# Side-chain swaps in a nanobody against a VOC family protein

The target is a VOC family protein from Actinomycetota.

Target sequence: MAIHHLQLWVPDLVRAEESWGWLLDRLGFTLARRWDDGLVWRKDGTGIVIEASPDMVPGMLHSRLRPGLNHVAFHVDGPDEVAAIVLEAADHGWAALPGDDRHPLPSDTSVAYLEDRDGFEVELIAPTDG

Starting nanobody, numbered sequentially along the chain: QVQLQESGGGLVQAGGSLRLSCAASGRTFSKYVMGWFRKAPGKEREFVAAISPDGVKTYYADSVKGRFAFSRDNAKNTVYLQMNSLKPEDTAVYYCVAVIVRRSARAGKGPLFYWGQGTQVTVSS

Here is the predicted structure of the unmutated complex.
């Protein structure tokens, strides 16, 4: 695997655990580490770190419309599971985004986009076997 | 493109049961993930249950697990939500939803949602 971990700084760890924690667990990640300011979920050696760092610049909020992180994409086994996750996510701080044409995609894939309360966007991408 | 019609709502005592039905138009019903959401006054709409196109996998909100059972009959283009051990907090309008995630090669990306009109469930003390 090419990526060891991704580290996301968030303004509120409790809120982020409610959204990211649910999503990562639902995607098969396991909570691997917890400390006062952060959490790590792991799957297949890849880590997702969520941290409310005391070193964070005050007053700066995430925006996917600035240079930096636009979204994170996760593999999902099939389009039916994508649909199920999108429905479930509504209760866990994720809202479905309308699709757009600005992001090229591989042929024969199915996608959905979710946005959390802090503006982080997640893409769920699955092969279409139909 | 698909039309959904819920039925089976009504007034029931706490501890009682109801079975909601959602009938769909069209022969492609078996390709959709089906779901139920509910909306109580003063609350946001919330997820209740989902079922895979073949009916094998079911998903439930924690608040209803063990009390609600979701099933589908693809020959009749109908899904059913059996609601047991009902509580006053289950009072809401229940909406059926059909979802298909479009292939990337089609116009527009992401899931398409088709919603029913809703059926009222009222659980009295």
């Amino acid at each position: 695997m090419a990526i060891h971990h991704l580290q996301l700084w968030v303004p509120d760890l409790v809120r982020a655990e409610e959204s990211w924690g649910w999503l990562l667990d639902r995607l098969g990640f396991t909570l691997a580490r917890r400390w006062d300011d952060g959490l790590v979920w792991r799957k297949d050696g890849t880590g997702i770190v969520i941290e409310a760092s005391p070193d964070m610049v005050p007053g700066m909020l995430h925006s996917r419309l600035r240079p930096g992180l636009n979204h994170v994409a996760f593999h999902v086994d099939g389009p039916d599971e994508v649909a199920a996750i999108v429905l479930e996510a509504a209760d866990h701080g994720w809202a479905a985004l309308p699709g757009d044409d600005r992001h090229p995609l591989p042929s024969d894939t199915s996608v959905a986009y979710l946005e959390d309360r802090d503006g982080f966007e997640v893409e769920l991408i699955a092969p279409t076997d139909g | 493109q698909v039309q959904l019609q819920e039925s089976g709502g009504g007034l029931v005592q706490a501890g009682g049961s109801l079975r909601l039905s959602c009938a769909a138009s069209g022969r492609t019903f078996s390709k959709y993930v089906m779901g139920w959401f509910r909306k109580a006054p003063g609350k946001e709409r919330e997820f209740v249950a989902a079922i895979s196109p073949d009916g094998v996998k079911t998903y439930y909100a924690d608040s209803v697990k063990g009390r609600f059972a979701f099933s589908r009959d693809n020959a009749k283009n109908t899904v059913y939500l059996q609601m047991n051990s009902l509580k006053p907090e289950d009072t809401a309008v229940y909406y059926c939803v059909a979802v298909i995630v479009r292939r990337s090669a089609r116009a527009g990306k992401g899931p398409l949602f088709y919603w029913g009109q809703g059926t009222q469930v009222t659980v009295s003390s």

All structures are models of the target–binder complex, and all binding outcomes are computed from them rather than measured.

## 1. R102L

Binder R102, in CDR3, only grazes target strand residues T109, S110 and V111. Introduced into the binder, R102L leaves predicted affinity about the same and is not kept. Leucine is just as peripheral, suggesting that the charge contributes little.

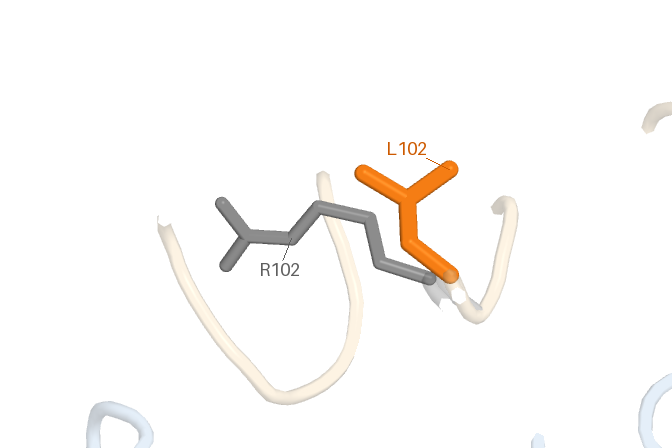
R102L, with no target residue near enough to draw; close-ups show old side chains in gray, new ones in orange and target residues in blue. The close-ups each come from a single predicted structure, whose polar contacts are dashed; some don't hold up in repeat predictions, and the text doesn't count them.

## 2. V101N

Binder V101, in CDR3, lies between target helix residues V82 and A83 and strand residues S110 and V111. All told, the V101N variant is predicted to bind more weakly and is dropped. No reliable pose emerges, but a polar amide plausibly suits this largely nonpolar site poorly.

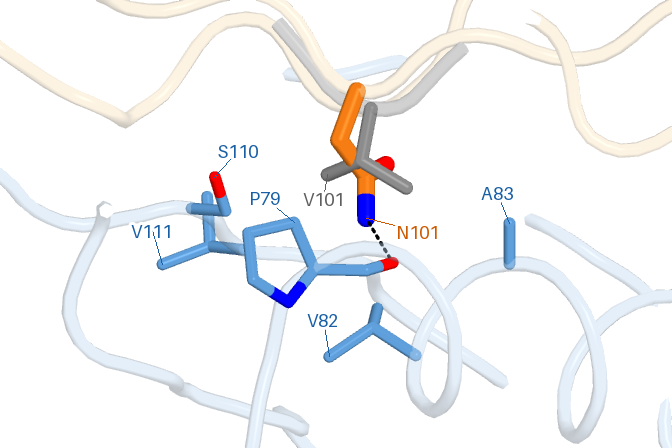
V101N with target P79, V82, A83, S110 and V111.

## 3. V101I and R103S

Binder V101 occupies that same site, while nearby R103 forms a salt bridge with target D108 and rests against T128. With V101I and R103S, the binder is predicted to rank above the starting design, and it becomes the best design so far. Isoleucine keeps valine's contacts and reaches target P79. Serine gives up the salt bridge but still touches T128. Fuller nonpolar packing may explain the gain, although neither swap is tested alone.

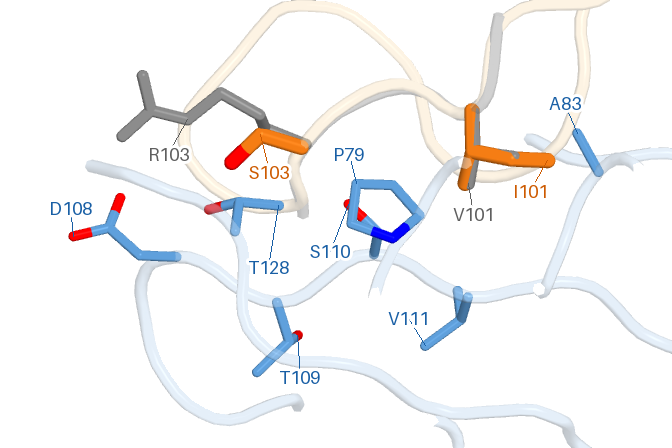
V101I and R103S with target P79, A83, D108, T109, S110, V111 and T128.

## 4. V33A and A105G

Binder V33, in CDR1, sits against target helix residues D80 and A83, and CDR3 residue A105 brushes target D108. Applied to the best design so far, V33A and A105G strongly disfavor predicted binding and are discarded. A33 scarcely reaches A83, G105 has no lasting contact, and binder V97 loses target L87. Thinner helix packing or a more flexible CDR3 could be responsible.

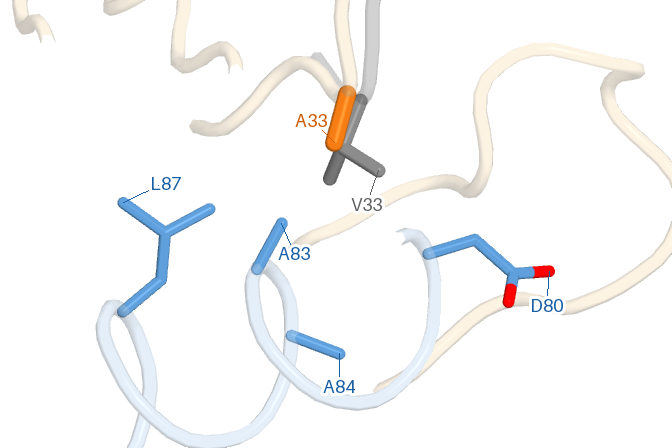
V33A with target D80, A83, A84 and L87.

## 5. P111M

Binder P111, in CDR3, rests on target A112. The P111M variant shows much poorer predicted binding and is dropped. Methionine adds contacts with target A83 and V86, but binder I101 loses target V111, and binder S104 loses both target L105 and its hydrogen bond to the P106 backbone. Proline's compact, rigid ring probably holds CDR3 in a shape that serves its neighbors.

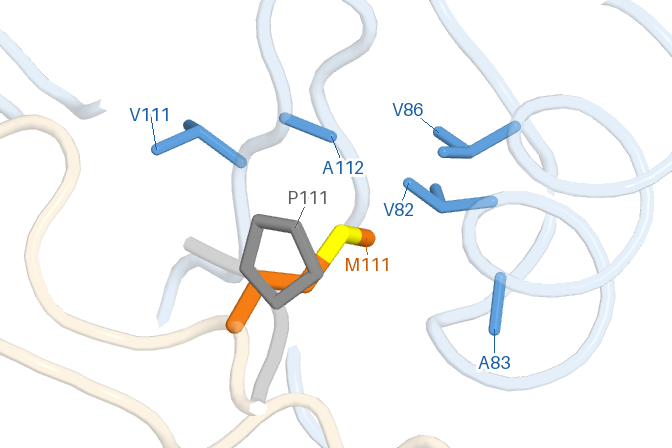
P111M with target V82, A83, V86, V111 and A112.

## 6. Y59H and R102S

Binder Y59, in CDR2, lies against target R26, A84 and E88 and hydrogen-bonds to E81, while binder R102 skims the target strand. The combined Y59H and R102S change greatly hurts predicted binding and is not kept. Histidine hydrogen-bonds to R26 and retains E88 but loses A84 and E81, and serine makes no persistent contact. Binder I101 and S104 suffer the same losses as in variant 5, so the cost may arise in either loop.

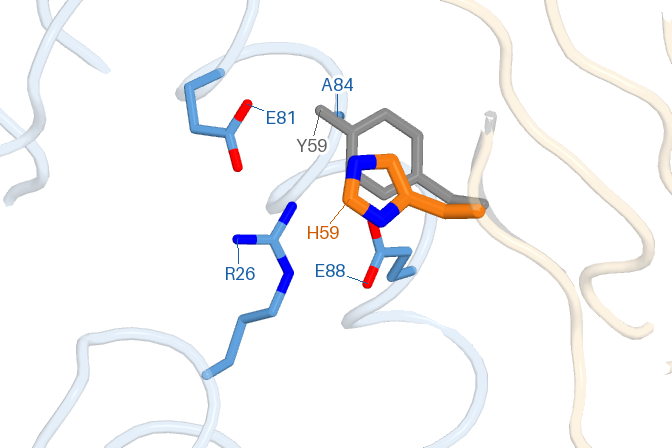
Y59H with target R26, E81, A84 and E88.

## 7. I101Y and S103R

Binder I101 fits between the target helix and strand, and S103 touches target T128. Introduced together, I101Y and S103R severely compromise predicted affinity and are discarded. Tyrosine loses target V111, and arginine finds no stable partner, failing to restore the D108 salt bridge. Binder S104 loses target L105 and hydrogen bonds to the P106 and T109 backbones. The bulky ring may displace CDR3, though arginine could also contribute.

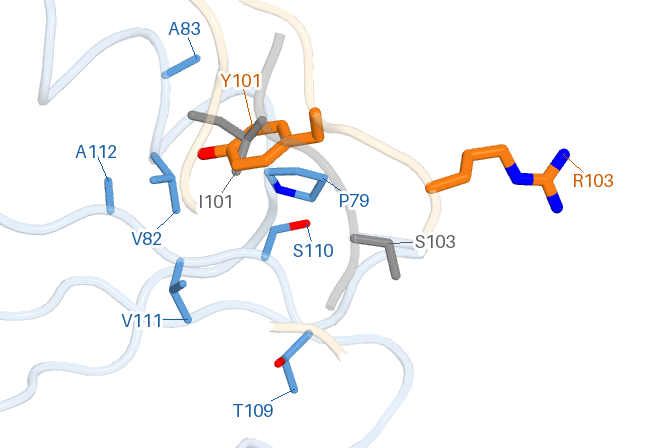
I101Y and S103R with target P79, V82, A83, T109, S110, V111 and A112.

## 8. V33W and K57Y

Binder V33 contacts target D80 and A83, and CDR2 residue K57 forms a salt bridge with target E81. All told, the V33W and K57Y variant is predicted to bind far more weakly and is dropped. Its pose is too uncertain to assign contacts. Tryptophan may crowd the helix, and tyrosine cannot supply lysine's charge, but their effects cannot be separated.

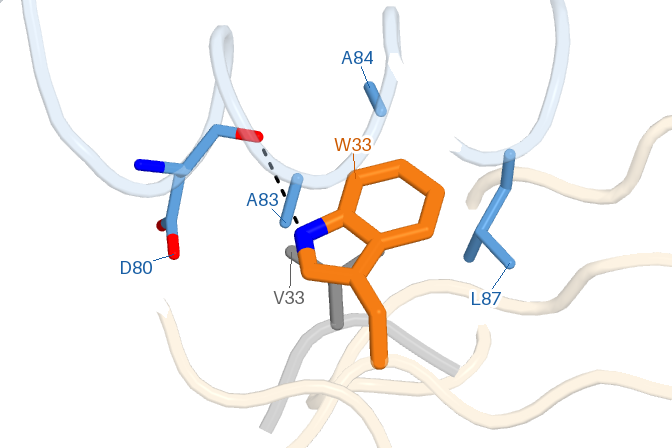
V33W with target D80, A83, A84 and L87.

## 9. I101Q

Binder I101 packs against target P79, V82, A83, S110 and V111. With I101Q, the binder is predicted to rank below the best design so far, which stays in place. Glutamine hydrogen-bonds to target S110 and the P79 backbone, while binder S104 and K109 lose their bonds to the target backbone at P106 and H103, respectively. The new polar contacts apparently do not replace snug hydrophobic packing.

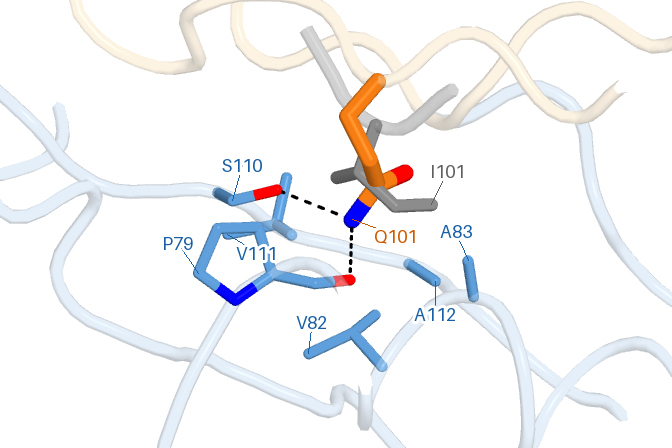
I101Q with target P79, V82, A83, S110, V111 and A112.

## 10. I101H and G110Y

Binder I101 bridges the target helix and strand, and G110, also in CDR3, lightly touches target V111. Applied together, I101H and G110Y strongly disfavor predicted binding and are not kept. The pose shifts, with histidine retaining only target P79 and tyrosine meeting target G99. Binder K109 gains backbone hydrogen bonds to target T109 and V111, while binder S104 loses much of its hold. Either ring may force CDR3 into a less favorable arrangement.

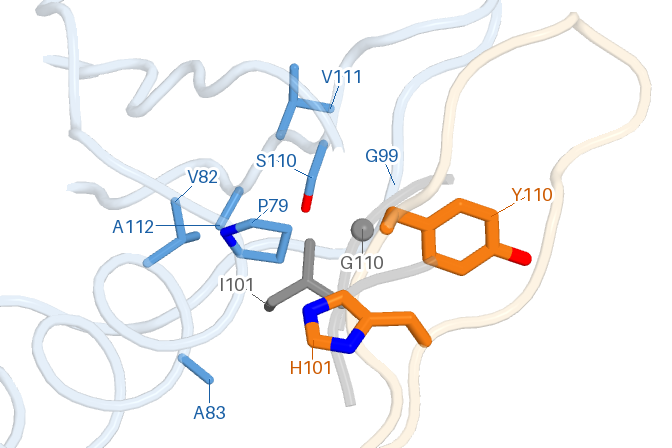
I101H and G110Y with target P79, V82, A83, G99, S110, V111 and A112.

## 11. Y59K

Binder Y59 spans target R26, A84 and E88 and hydrogen-bonds to E81. The Y59K variant shows poorer predicted binding and is dropped. Lysine keeps E88 but places a positive charge near R26, and the salt bridge from binder K57 to target E81 disappears. Charge repulsion and the loss of tyrosine's ring and hydroxyl probably both matter.

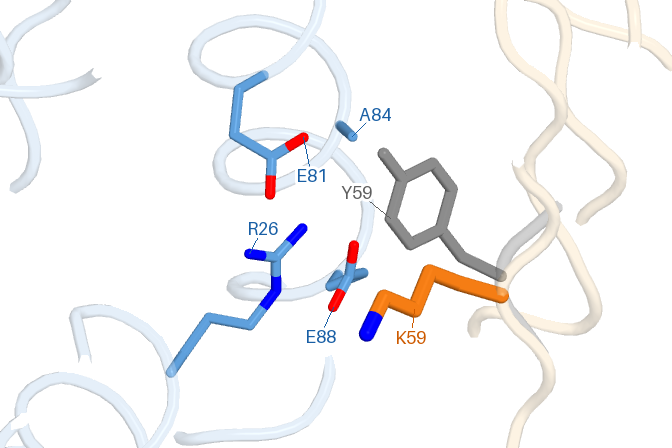
Y59K with target R26, E81, A84 and E88.

## 12. P53S

Binder P53, in CDR2, rests against target D80. The P53S change helps predicted binding and is carried forward into the new best design so far. Serine hydrogen-bonds to D80 through both backbone and side chain, and binder S52 now packs against D80 too. The likely reason is that serine offers the carboxylate a backbone NH and a hydroxyl, both of which proline lacks.

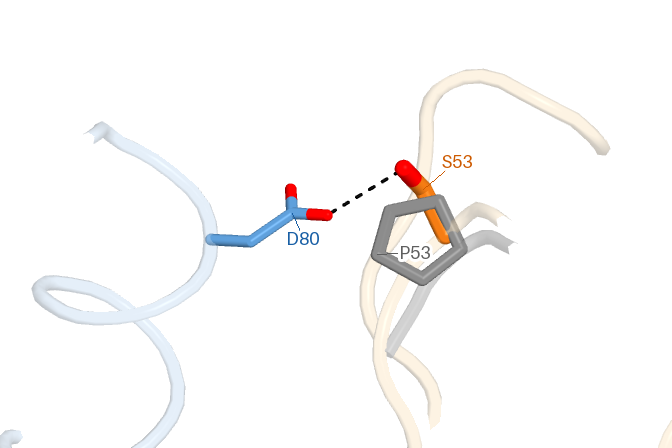
P53S with target D80.

## 13. K57R and G108N

Binder K57 now only brushes target E81, and CDR3 residue G108 has no consistent target contact. Introduced together, K57R and G108N leave predicted affinity essentially conserved and are not adopted. Arginine forms a salt bridge with E81, asparagine finds no partner, and binder K109 loses its hydrogen bond to the target H103 backbone. These changes may be minor or may offset each other.

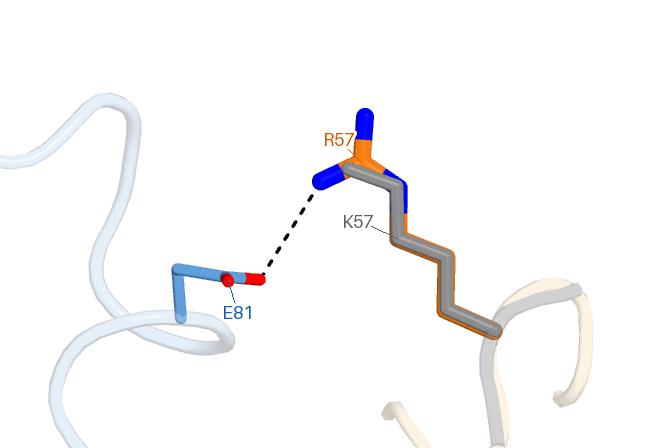
K57R with target E81.

## 14. K57R and A107E

Binder K57 grazes target E81, and CDR3 residue A107 makes no lasting contact. All told, the K57R and A107E variant is predicted to bind no differently and is not kept. The E81 salt bridge forms again, while glutamate stays clear of the target, which probably explains why its charge is tolerated.

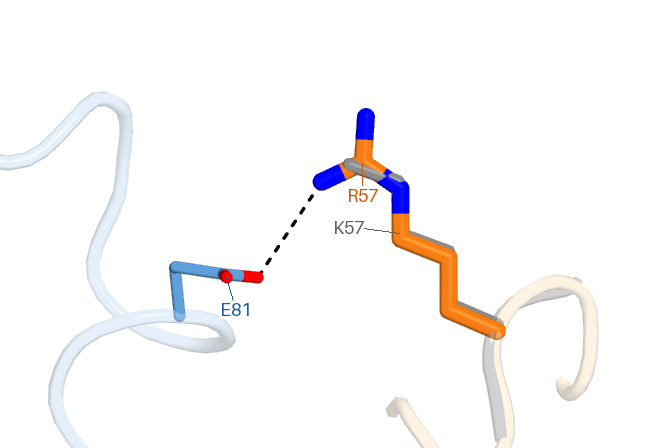
K57R with target E81.

## 15. Y59H and S104F

Binder Y59 contacts target R26, E81, A84 and E88. Binder S104, in CDR3, touches target L105 and hydrogen-bonds to the P106 backbone and to T109's backbone and side chain. With Y59H and S104F, the binder is predicted to rank far below the best design so far, and both swaps are discarded. Histidine again bonds to R26 and keeps E88 but loses E81 and A84. Phenylalanine, lacking a hydroxyl, retains only L105 and the backbone pairing with T109. Losses at either site could explain the decline.

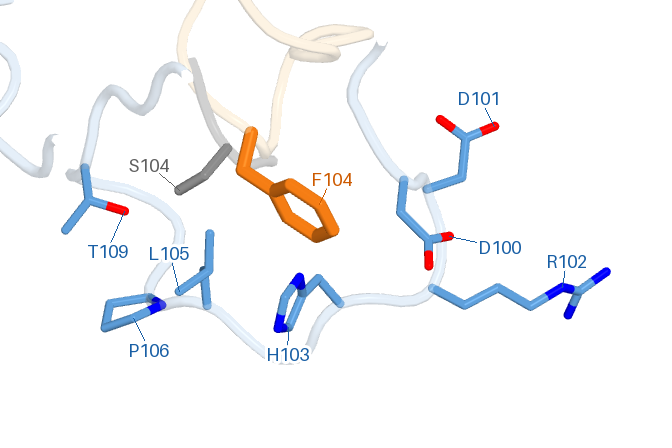
S104F with target D100, D101, R102, H103, L105, P106 and T109.

## 16. I101S

Binder I101 fills the space among target P79, V82, A83, S110 and V111. Applied to the best design so far, I101S strongly disfavors predicted binding and is dropped. Serine hydrogen-bonds to target S110 and the V111 backbone but packs against only V82. Binder S104 and K109 lose bonds to the target backbone at T109 and H103, respectively. A small polar residue probably leaves the site underfilled and loosens CDR3.

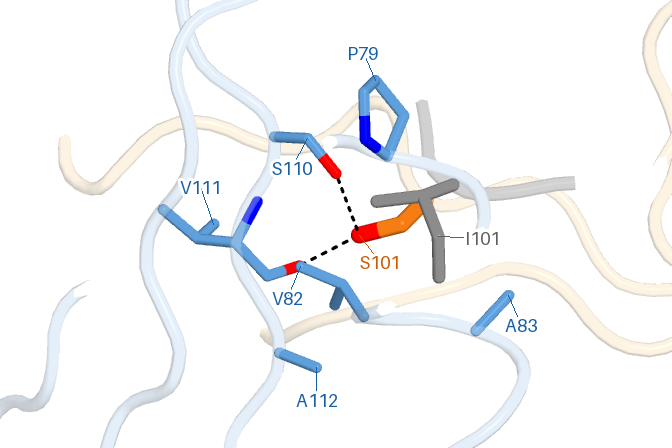
I101S with target P79, V82, A83, S110, V111 and A112.

## 17. S53E and S103R

Binder S53 hydrogen-bonds to target D80, and S103 now only skims target T109 and T128. The S53E and S103R variant shows much poorer predicted binding and is not kept. Glutamate preserves the backbone bond but sets a negative charge beside D80, and arginine packs against T128 without a salt bridge. Binder I101 loses target P79, and binder S104 loses its bonds to the target T109 backbone. Repulsion at D80 and disturbance of CDR3 are both plausible causes.

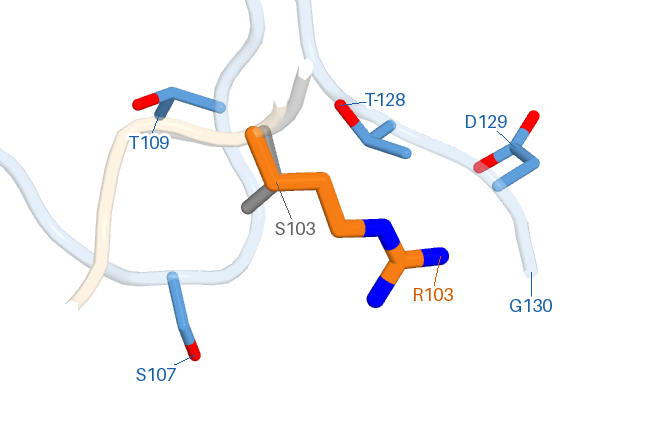
S103R with target S107, T109, T128, D129 and G130.

## 18. K57R

Binder K57 makes only glancing contact with target E81. On its own, the K57R change is neutral for predicted binding and is not adopted. Arginine again forms the salt bridge, and the contacts do not explain why this brings no gain.

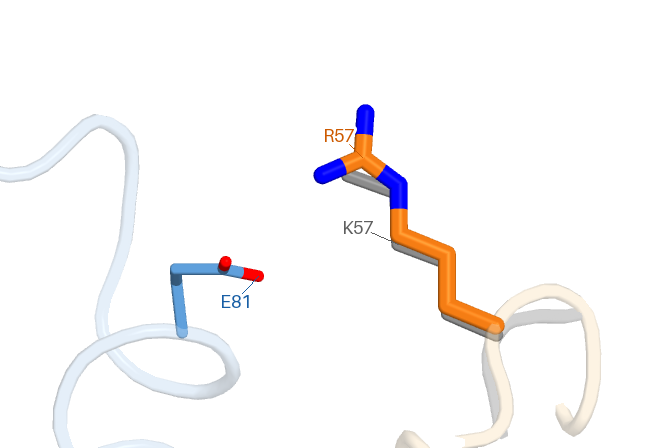
K57R with target E81.

## The best design and what the predictions favor

Variant 12 is the best design overall. It carries P53S, V101I and R103S and is predicted to bind far better than the starting nanobody, with a confidently modeled interface.

Final sequence: QVQLQESGGGLVQAGGSLRLSCAASGRTFSKYVMGWFRKAPGKEREFVAAISSDGVKTYYADSVKGRFAFSRDNAKNTVYLQMNSLKPEDTAVYYCVAVIIRSSARAGKGPLFYWGQGTQVTVSS

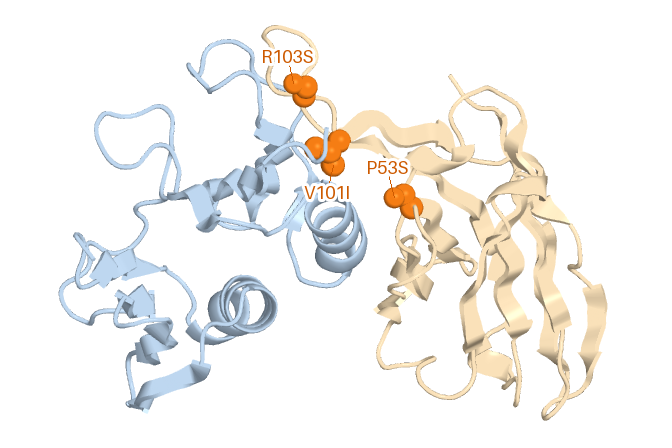
The whole final complex, with the target in pale blue, the binder in pale orange and side chains that differ from the start as orange spheres.

The predictions favor nonpolar coverage of the target helix around A83, V86, L87 and A90, supplied by binder V33, F37, F47, V97, V99 and F113. Of these, only V33 is varied, and only in paired swaps. Binder position 101 appears to need a branched aliphatic side chain between helix and strand, with isoleucine in the best design. Polar replacements there lower predicted affinity even when they add hydrogen bonds.

In CDR2, the models favor a small hydrogen-bond donor at position 53, facing target D80, and tyrosine at 59, spanning target R26, E81, A84 and E88. In CDR3, they favor proline at 111 and preserving the contacts of binder S104 and K109 with the target's H103–T109 stretch. Binder positions 57, 102, 107 and 108 tolerate some swaps without predicted benefit.

The predictions argue against like charges beside target R26 or D80 and against new contacts that cost CDR3 its existing hold. With less certainty, because the swaps come in pairs, they also disfavor bulky rings at binder positions 33, 101, 104 and 110 and a return to arginine at 103.